Engineer: The target is tRNA 2-thiouridine synthesizing protein A/cysteine desulfurase from Actinomycetes, possibly a single domain of it: MSAPAPDLELDCRDLRCPRPVIELARHLAEVPVGGVLAVVATDVAARTDVPAWCRMRGQEFLGEDAADDGAPRYLVRRLS

The starting binder is an antibody Fv, numbered sequentially along each chain: VH: QITLKESGPTLVKPTQTLTLTCTVSGFSLTSANVHWIRQPPGKALEWLGVILVIDVKYYNAAFMSRLTITKDNSKNQVVLTMNNMDPVDTATYYCARSQPLSPYLDYWGQGTLVTVSS VL: DIQMTQSPSSLSASVGDRVTITCKASQDILEFVAWYQQKPGKAPKLLIYDASSRETGVPDRFSGSGYGTDFTFTISSLQPEDIATYFCQQRYDIPLTFGQGTKLEIK

A model of the two together, with the target as the first chain:
């Protein structure tokens, strides 16, 4: 089973908290409402930070999969 | 009432290991992050590191080789260990909290002065 | 590391004056700056976060502005209890870094 293909993928490898969610926040408007933004992040804090950010900002967390190099990838649907 | 309080020795000798304990009250270590910051006399604040709610630790690279932060959620304690102390490490040491995702230091302990001298 | 350069390093003003302190980041940090007040012998107290948002319980004479690299902290009408050292702090990237402080005194 796979999540929808993202409209934009952010490369946040090697960035540490809070940078991945800063990048997420800054780039969300580049996808249309209903669109999917992916965040590729290697910092383990991103696993909790991205879902928490979605709850705080009223966006939808779609889940976690992997980028082509195996790095964790977090998927967000823009709702507003 | 949210409080943080630093405790530990106020005098250490060069090369010794410093251990400081931050005891928190009014919030859970499962709901907020705790940072360690120091202020050498008359100088700017220096961030040492943080331990997150999920036990992830980040250290300032300048101190990383000799710095350890741990916590015990059930005891409401965060512990700073700093090896190989030197007189330049003389400072007031603070613990402070931040909300997750917002690393602004909204509550600080009173601080404890640690003097490193022979 | 992101350097935060604060000016002036000290400042003398009269009660009722408008006071302005600036902080410059060594790189673009968007709005991610905070301002703290530190009175002698006390820990810092958070006043402003995200460049312009006032922390709960902070009087509205304290304000902040800026985006990118240049940030301003203002006390619109200085009160006697505002005598302190003021610091900026960036939270864009770790290590978290602070300005060297501005000592504010009564003239």
């Amino acid at each position: 089973m796979s999540a929808p293909a993202p409209d934009l993928e952010l490369d946040c490898r090697d960035l540490r908290c809070p940078r991945p969610v800063i990048e997420l926040a800054r780039h969300l408007a580049e996808v249309p409402v209903g669109g999917v933004l992916a965040v590729v992040a290697t910092d383990v804090a991103a696993r909790t930070d991205v879902p928490a950010w979605c709850r705080m900002r009223g966006q939808e967390f779609l889940g976690e999969d992997a980028a082509d190099d195996g790095a964790p990838r977090y998927l967000v649907r823009r709702l507003s | 009432q949210i409080t943080l309080k630093e405790s530990g020795p106020t005098l250490v000798k060069p090369t010794q290991t410093l251990t400081l304990t931050c005891t928190v009250s009014g919030f859970s270590l499962t709901s907020a992050n705790v940072h360690w910051i120091r202020q050498p006399p008359g100088k700017a604040l220096e961030w040492l590191g943080v331990i997150l709610v999920i036990d992830v630790k980040y250290y300032n690279a300048a101190f990383m080789s000799r710095l350890t932060i741990t916590k015990d959620n059930s005891k409401n304690q965060v512990v700073l260990t700093m090896n190989n102390m030197d007189p330049v490490d003389t400072a007031t040491y603070y613990c402070a909290r931040s909300q997750p995702l917002s690393p602004y230091l909204d509550y600080w302990g009173q601080g404890t002065l640690v003097t490193v001298s022979s | 590391d992101i350097q935060m350069t604060q000016s002036p390093s000290s400042l003398s003003a009269s009660v009722g004056d408008r006071v302005t302190i600036t902080c410059k980041a060594s790189q673009d940090i968007l709005e991610f700056v905070a301002w703290y007040q530190q009175k002698p012998g006390k820990a810092p107290k958070l006043l402003i976060y995200d460049a312009s948002s006032r922390e709960t319980g902070v009087p509205d004479r304290f304000s902040g502005s800026g985006y990118g690299t240049d940030f301003t902290f203002t006390i619109s009408s200085l009160q006697p209890e505002d005598i302190a050292t003021y610091f900026c702090q960036q939270r864009y990237d770790i290590p978290l870094t602070f300005g060297q402080g501005t000592k504010l005194e009564i003239k």

What is the site like?

Analyst: It combines target loop residues R16, C17, P18 and D43 with helical surfaces spanning R19 to R26 and V44 to M56. Every structure and outcome here is computed rather than measured.

Engineer: Assume heavy-chain I54V, where the CDR-H2 isoleucine rests against target A45 and T48. Is binding predicted to drop?

Analyst: Yes, it is predicted to drop, so the start remains the incumbent. No reliable pose emerges to explain why.

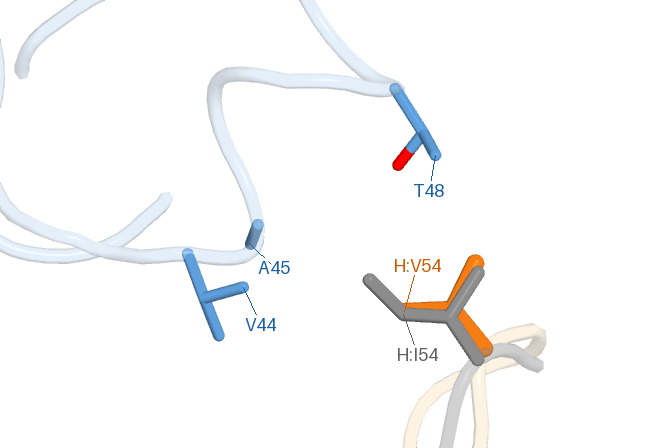
Heavy-chain I54V, with the old side chain gray, the new one orange and target V44, A45 and T48 blue. Throughout, dashed lines are the polar contacts of just the one model drawn; the discussion ignores those that don't recur across predictions.

Engineer: Evaluate light-chain E31D, at a CDR-L1 position without steady target contact: better, worse or equivalent?

Analyst: A far worse predicted binder, with an uncertain pose. Direct contacts don't account for it.

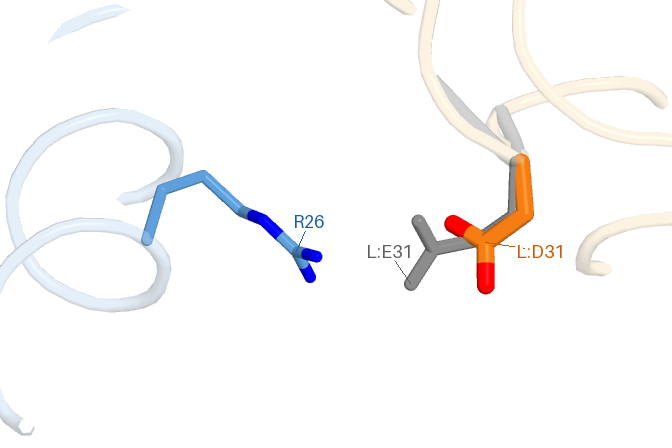
Light-chain E31D, overlaid on the incumbent's pose, near target R26.

Engineer: In CDR-L3, light-chain Y92 hydrogen-bonds to target R19 and lies against R19 and I22. How does Y92L compare with the incumbent?

Analyst: It is predicted to bind worse, and cannot be placed confidently. Leucine has neither ring nor hydroxyl, which may be the cost.

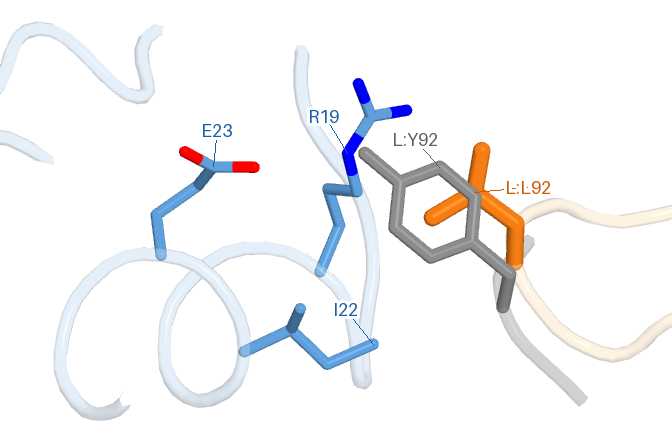
Light-chain Y92L beside target R19, I22 and E23.

Engineer: In CDR-H3, heavy-chain P103 touches target P18. What is the predicted effect of P103H?

Analyst: Positive, making this variant the incumbent. Histidine keeps P18, reaches target C17 and hydrogen-bonds to its backbone, which proline cannot do and which probably helps. Heavy-chain Y58 also gains a bond to that backbone, while heavy-chain L101 loses target V21.

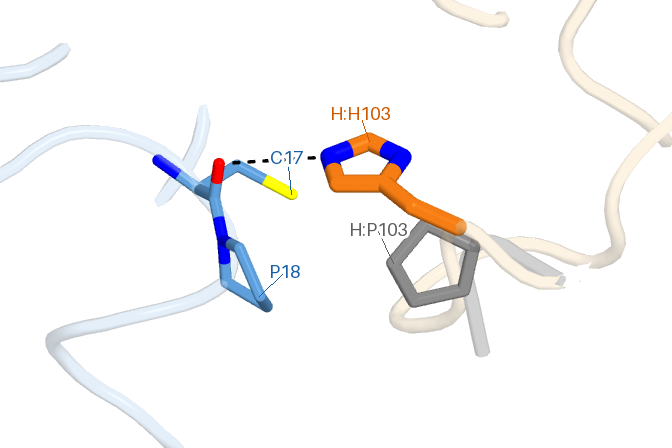
Heavy-chain P103H beside target C17 and P18.

Engineer: Heavy-chain Y58, in CDR-H2, now contacts target R16, C17 and D43, hydrogen-bonding to the latter two. With Y58W, is binding expected to fall?

Analyst: Yes, it is expected to fall steeply. The pose is unreliable, but tryptophan may be too bulky, and it lacks the hydroxyl.

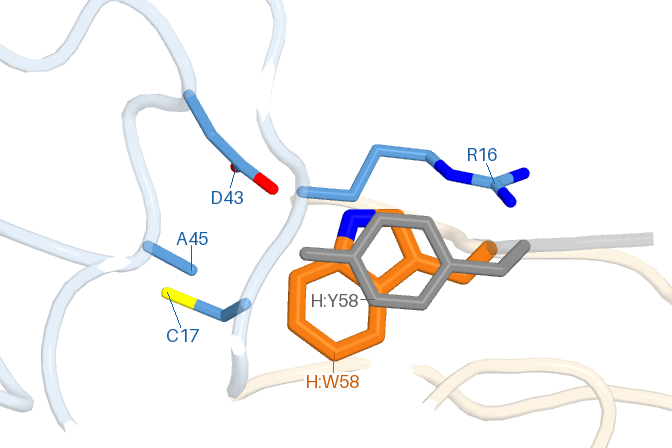
Heavy-chain Y58W with target R16, C17, D43 and A45.

Engineer: Evaluate heavy-chain Y58Q, replacing that same tyrosine: better, worse or equivalent?

Analyst: Far worse in predicted binding, again without a trustworthy pose. Neither a larger ring nor a flexible polar group seems to substitute.

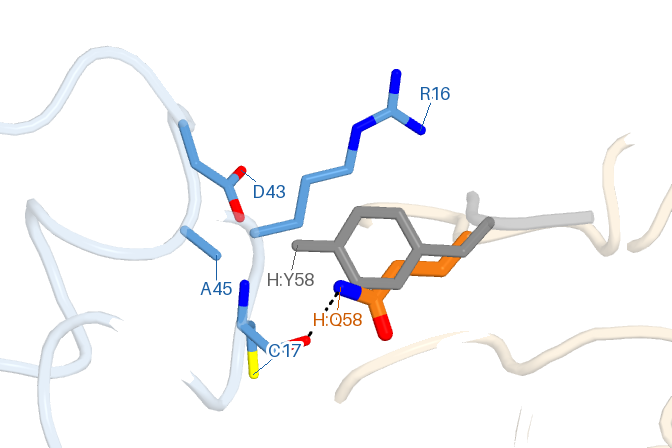
Heavy-chain Y58Q with target R16, C17, D43 and A45.

Engineer: Light-chain I94, in CDR-L3, leans on target R16. Following I94Y, how does the binder compare?

Analyst: Its modelled binding is far worse than the incumbent's, and its placement is uncertain. The larger ring might crowd the target loop.

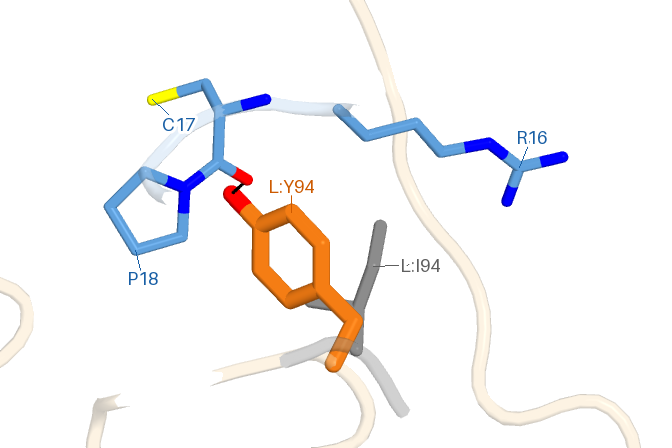
Light-chain I94Y near target R16, C17 and P18.

Engineer: Take heavy-chain L52N + light-chain P95L. The CDR-H2 leucine grazes target C17 and A45, and the CDR-L3 proline has no consistent contact. What is the predicted effect?

Analyst: Strongly positive, and both replacements carry forward. Heavy-chain N52 only brushes A45. Light-chain L95 meets target R16, light-chain D93 gains a salt bridge to R16, and light-chain I94 settles against C17 with a backbone-to-backbone hydrogen bond. Heavy-chain I54 loses target V44 and A45, and heavy-chain Y58 loses its C17 bond. A closer fit of CDR-L3 to the target loop may explain the gain, but neither replacement can be credited alone.

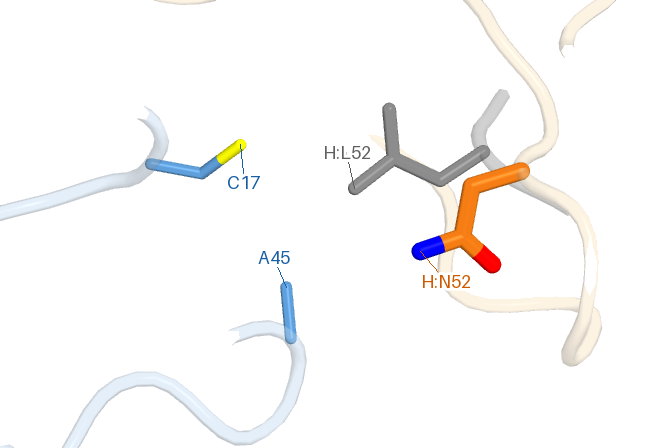
Heavy-chain L52N near target C17 and A45.

Engineer: Assume light-chain Y92K, where tyrosine still holds target R19 and I22. Is binding predicted to drop?

Analyst: Yes, a large drop is predicted, with no dependable pose. Lysine loses the ring and might be repelled by the arginine.

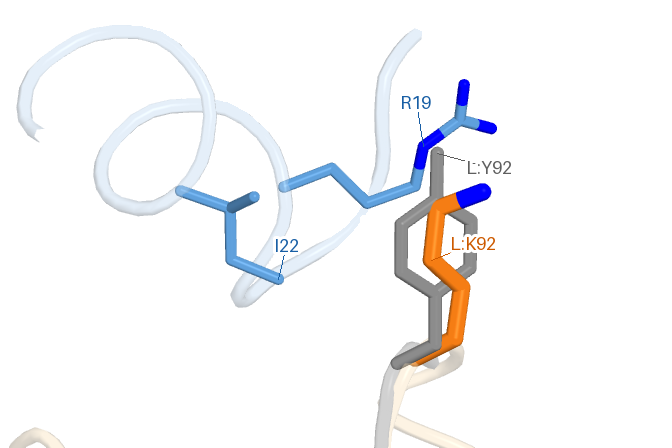
Light-chain Y92K, overlaid on the incumbent's pose, near target R19 and I22.

Engineer: Heavy-chain L101, in CDR-H3, nestles against target D49, A52, W53 and M56. Is L101T better, worse or equivalent?

Analyst: A far worse predicted binder. Threonine keeps the others but misses M56, suggesting that this largely hydrophobic patch needs a longer, nonpolar side chain.

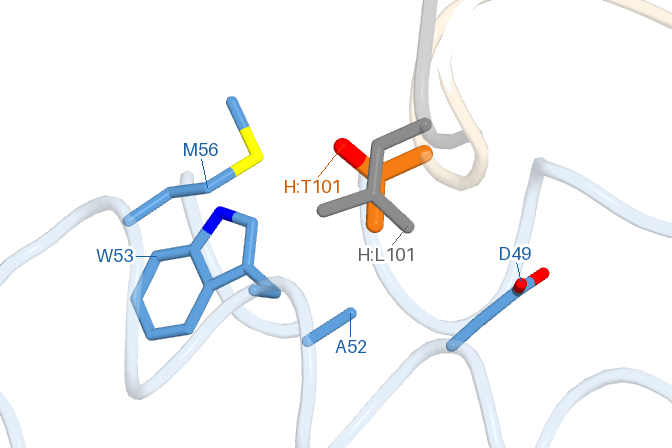
Heavy-chain L101T with target D49, A52, W53 and M56.

Engineer: Neighbouring heavy-chain S102 makes no lasting target contact. How does S102G compare?

Analyst: It is predicted to bind comparably, and the incumbent stays. Glycine makes no steady contact either, probably why little changes.

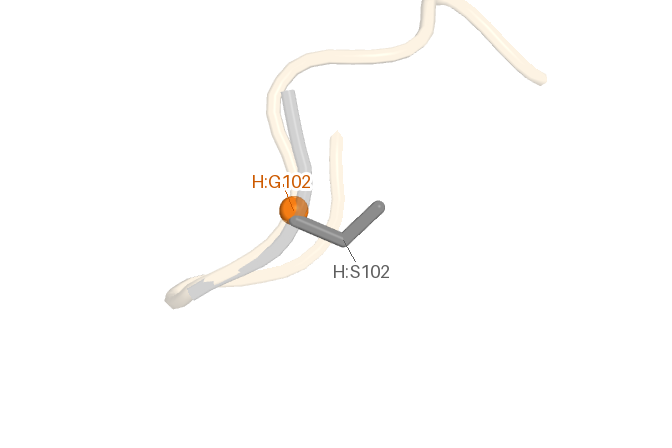
Heavy-chain S102G, with no target residue close enough to draw.

Engineer: Heavy-chain I54 now touches only target T48. What is the computed effect of I54A?

Analyst: Positive, so alanine joins the incumbent. It still touches T48, and the contacts don't explain the gain. Smaller is not simply better, since valine fares worse than isoleucine in the starting background.

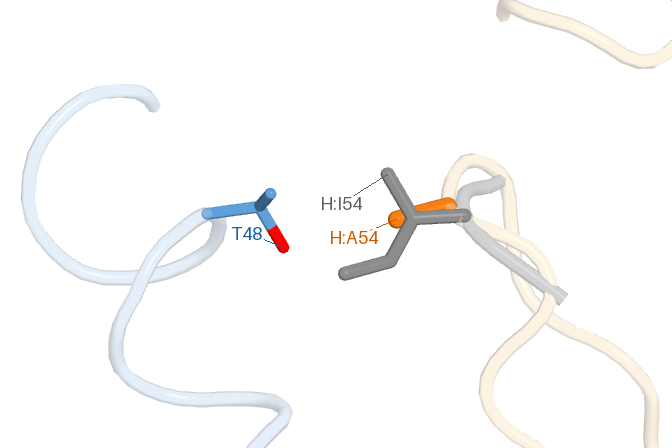
Heavy-chain I54A beside target T48.

Engineer: Assume heavy-chain Y58W + light-chain D93E. The tyrosine contacts target R16, C17 and D43, bonding to D43, and the aspartate pairs with R16. Is binding expected to drop?

Analyst: Yes, it is expected to drop sharply, and the pose is unresolved. Y58W alone is damaging in an earlier background and could suffice, so D93E cannot be judged separately.

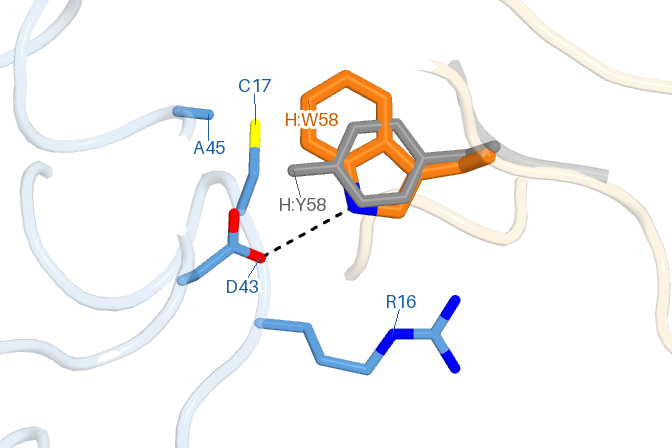
Heavy-chain Y58W with target R16, C17, D43 and A45.

Engineer: Evaluate heavy-chain Y58Q on this incumbent, starting from those same tyrosine contacts.

Analyst: A far worse predicted binder here too. Glutamine keeps the hydrogen bond to target D43 but loses the packing, and heavy-chain V56 loses target V44. The bond alone appears insufficient without tyrosine's shape.

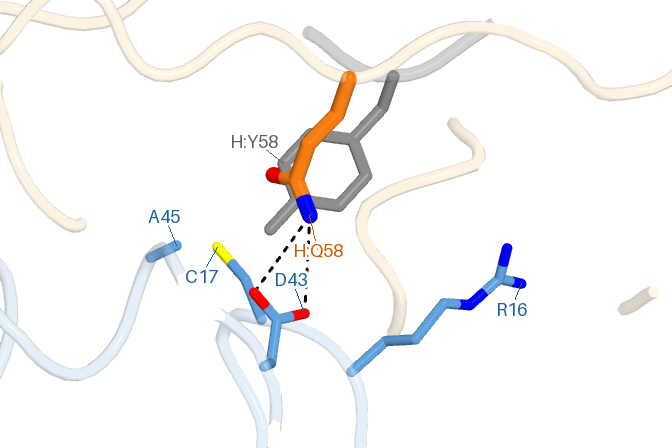
Heavy-chain Y58Q with target R16, C17, D43 and A45.

Engineer: Light-chain R91, in CDR-L3, skims target P18 and I22. Following R91H, how does the binder compare?

Analyst: It is predicted to bind better and becomes the incumbent. Histidine only grazes P18, while packing on target C17 shifts from heavy-chain Y58 to heavy-chain H103. Removing positive charge near an arginine-rich site may help, though the contacts don't establish that.

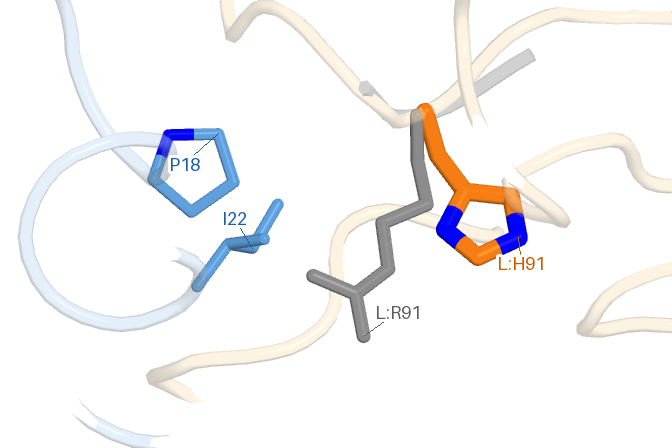
Light-chain R91H near target P18 and I22.

Engineer: Light-chain Y92 still bonds to target R19 and rests on R19 and I22. What is the predicted effect of Y92Q?

Analyst: Negative. Glutamine touches R19 but loses the hydrogen bond and I22. Taken with leucine and lysine, this suggests that tyrosine's combination of ring and hydroxyl matters.

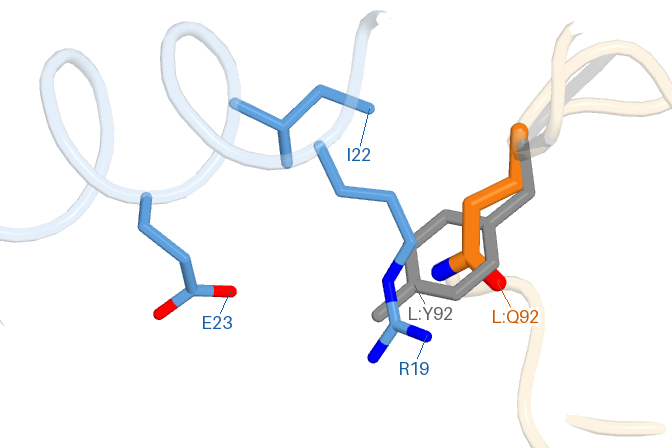
Light-chain Y92Q beside target R19, I22 and E23.

Engineer: Assume heavy-chain H103W + light-chain D93Q. The histidine lies against target C17 and P18, and the aspartate forms a salt bridge with target R16. Is binding predicted to drop?

Analyst: Yes, it is predicted to drop, so neither is kept. Tryptophan retains C17 and P18, while glutamine touches and hydrogen-bonds to target R19 instead of R16. Heavy-chain Y58 gains target A45, but both it and light-chain L95 lose R16. Releasing that arginine is a plausible cause, though neither replacement is isolated.

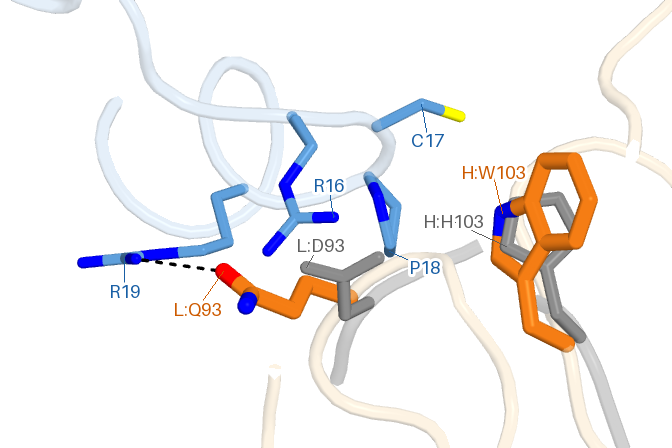
Heavy-chain H103W + light-chain D93Q with target R16, C17, P18 and R19.

Engineer: Which variant ranks highest overall?

Analyst: The one carrying heavy-chain L52N + I54A + P103H and light-chain R91H + P95L. Its interface is modelled confidently, and its predicted binding is far better than the start's. Its sequence is: VH: QITLKESGPTLVKPTQTLTLTCTVSGFSLTSANVHWIRQPPGKALEWLGVINVADVKYYNAAFMSRLTITKDNSKNQVVLTMNNMDPVDTATYYCARSQPLSHYLDYWGQGTLVTVSS VL: DIQMTQSPSSLSASVGDRVTITCKASQDILEFVAWYQQKPGKAPKLLIYDASSRETGVPDRFSGSGYGTDFTFTISSLQPEDIATYFCQQHYDILLTFGQGTKLEIK

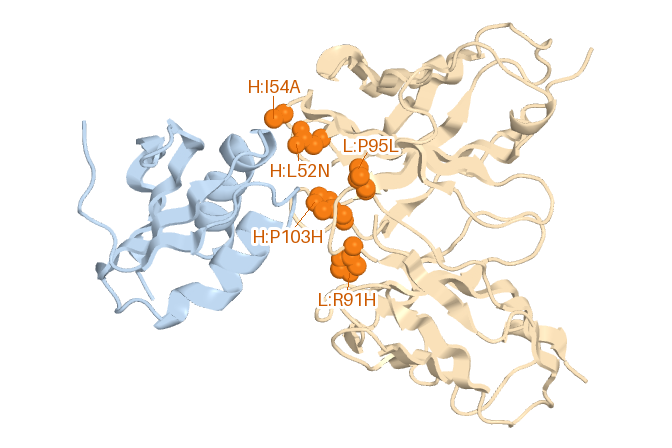
The final complex, with the target pale blue, the binder pale orange and side chains differing from the start as orange spheres.

Engineer: What does this target want from a binder?

Analyst: The predictions favor surrounding the target's R16 to P18 loop. Light-chain D93 supplies a negative charge for R16, light-chain I94 and L95 supply aliphatic packing, and heavy-chain H103 lays a ring against C17 and P18. They also favor tyrosine where packing and hydrogen bonding coincide: heavy-chain Y58 at target D43, and light-chain Y92 at target R19. The helical patch around target W53 and M56 prefers a hydrophobic side chain with the reach of heavy-chain L101. In the later backgrounds, alanine is favored at heavy-chain 54 and histidine at light-chain 91.

They argue against replacing either tyrosine, making heavy-chain L101 short and polar, putting a bulky ring at light-chain 94, or loosening the hold on target R16. Shortening light-chain E31 to aspartate is also disfavored, so a position without steady contact is not necessarily free to change.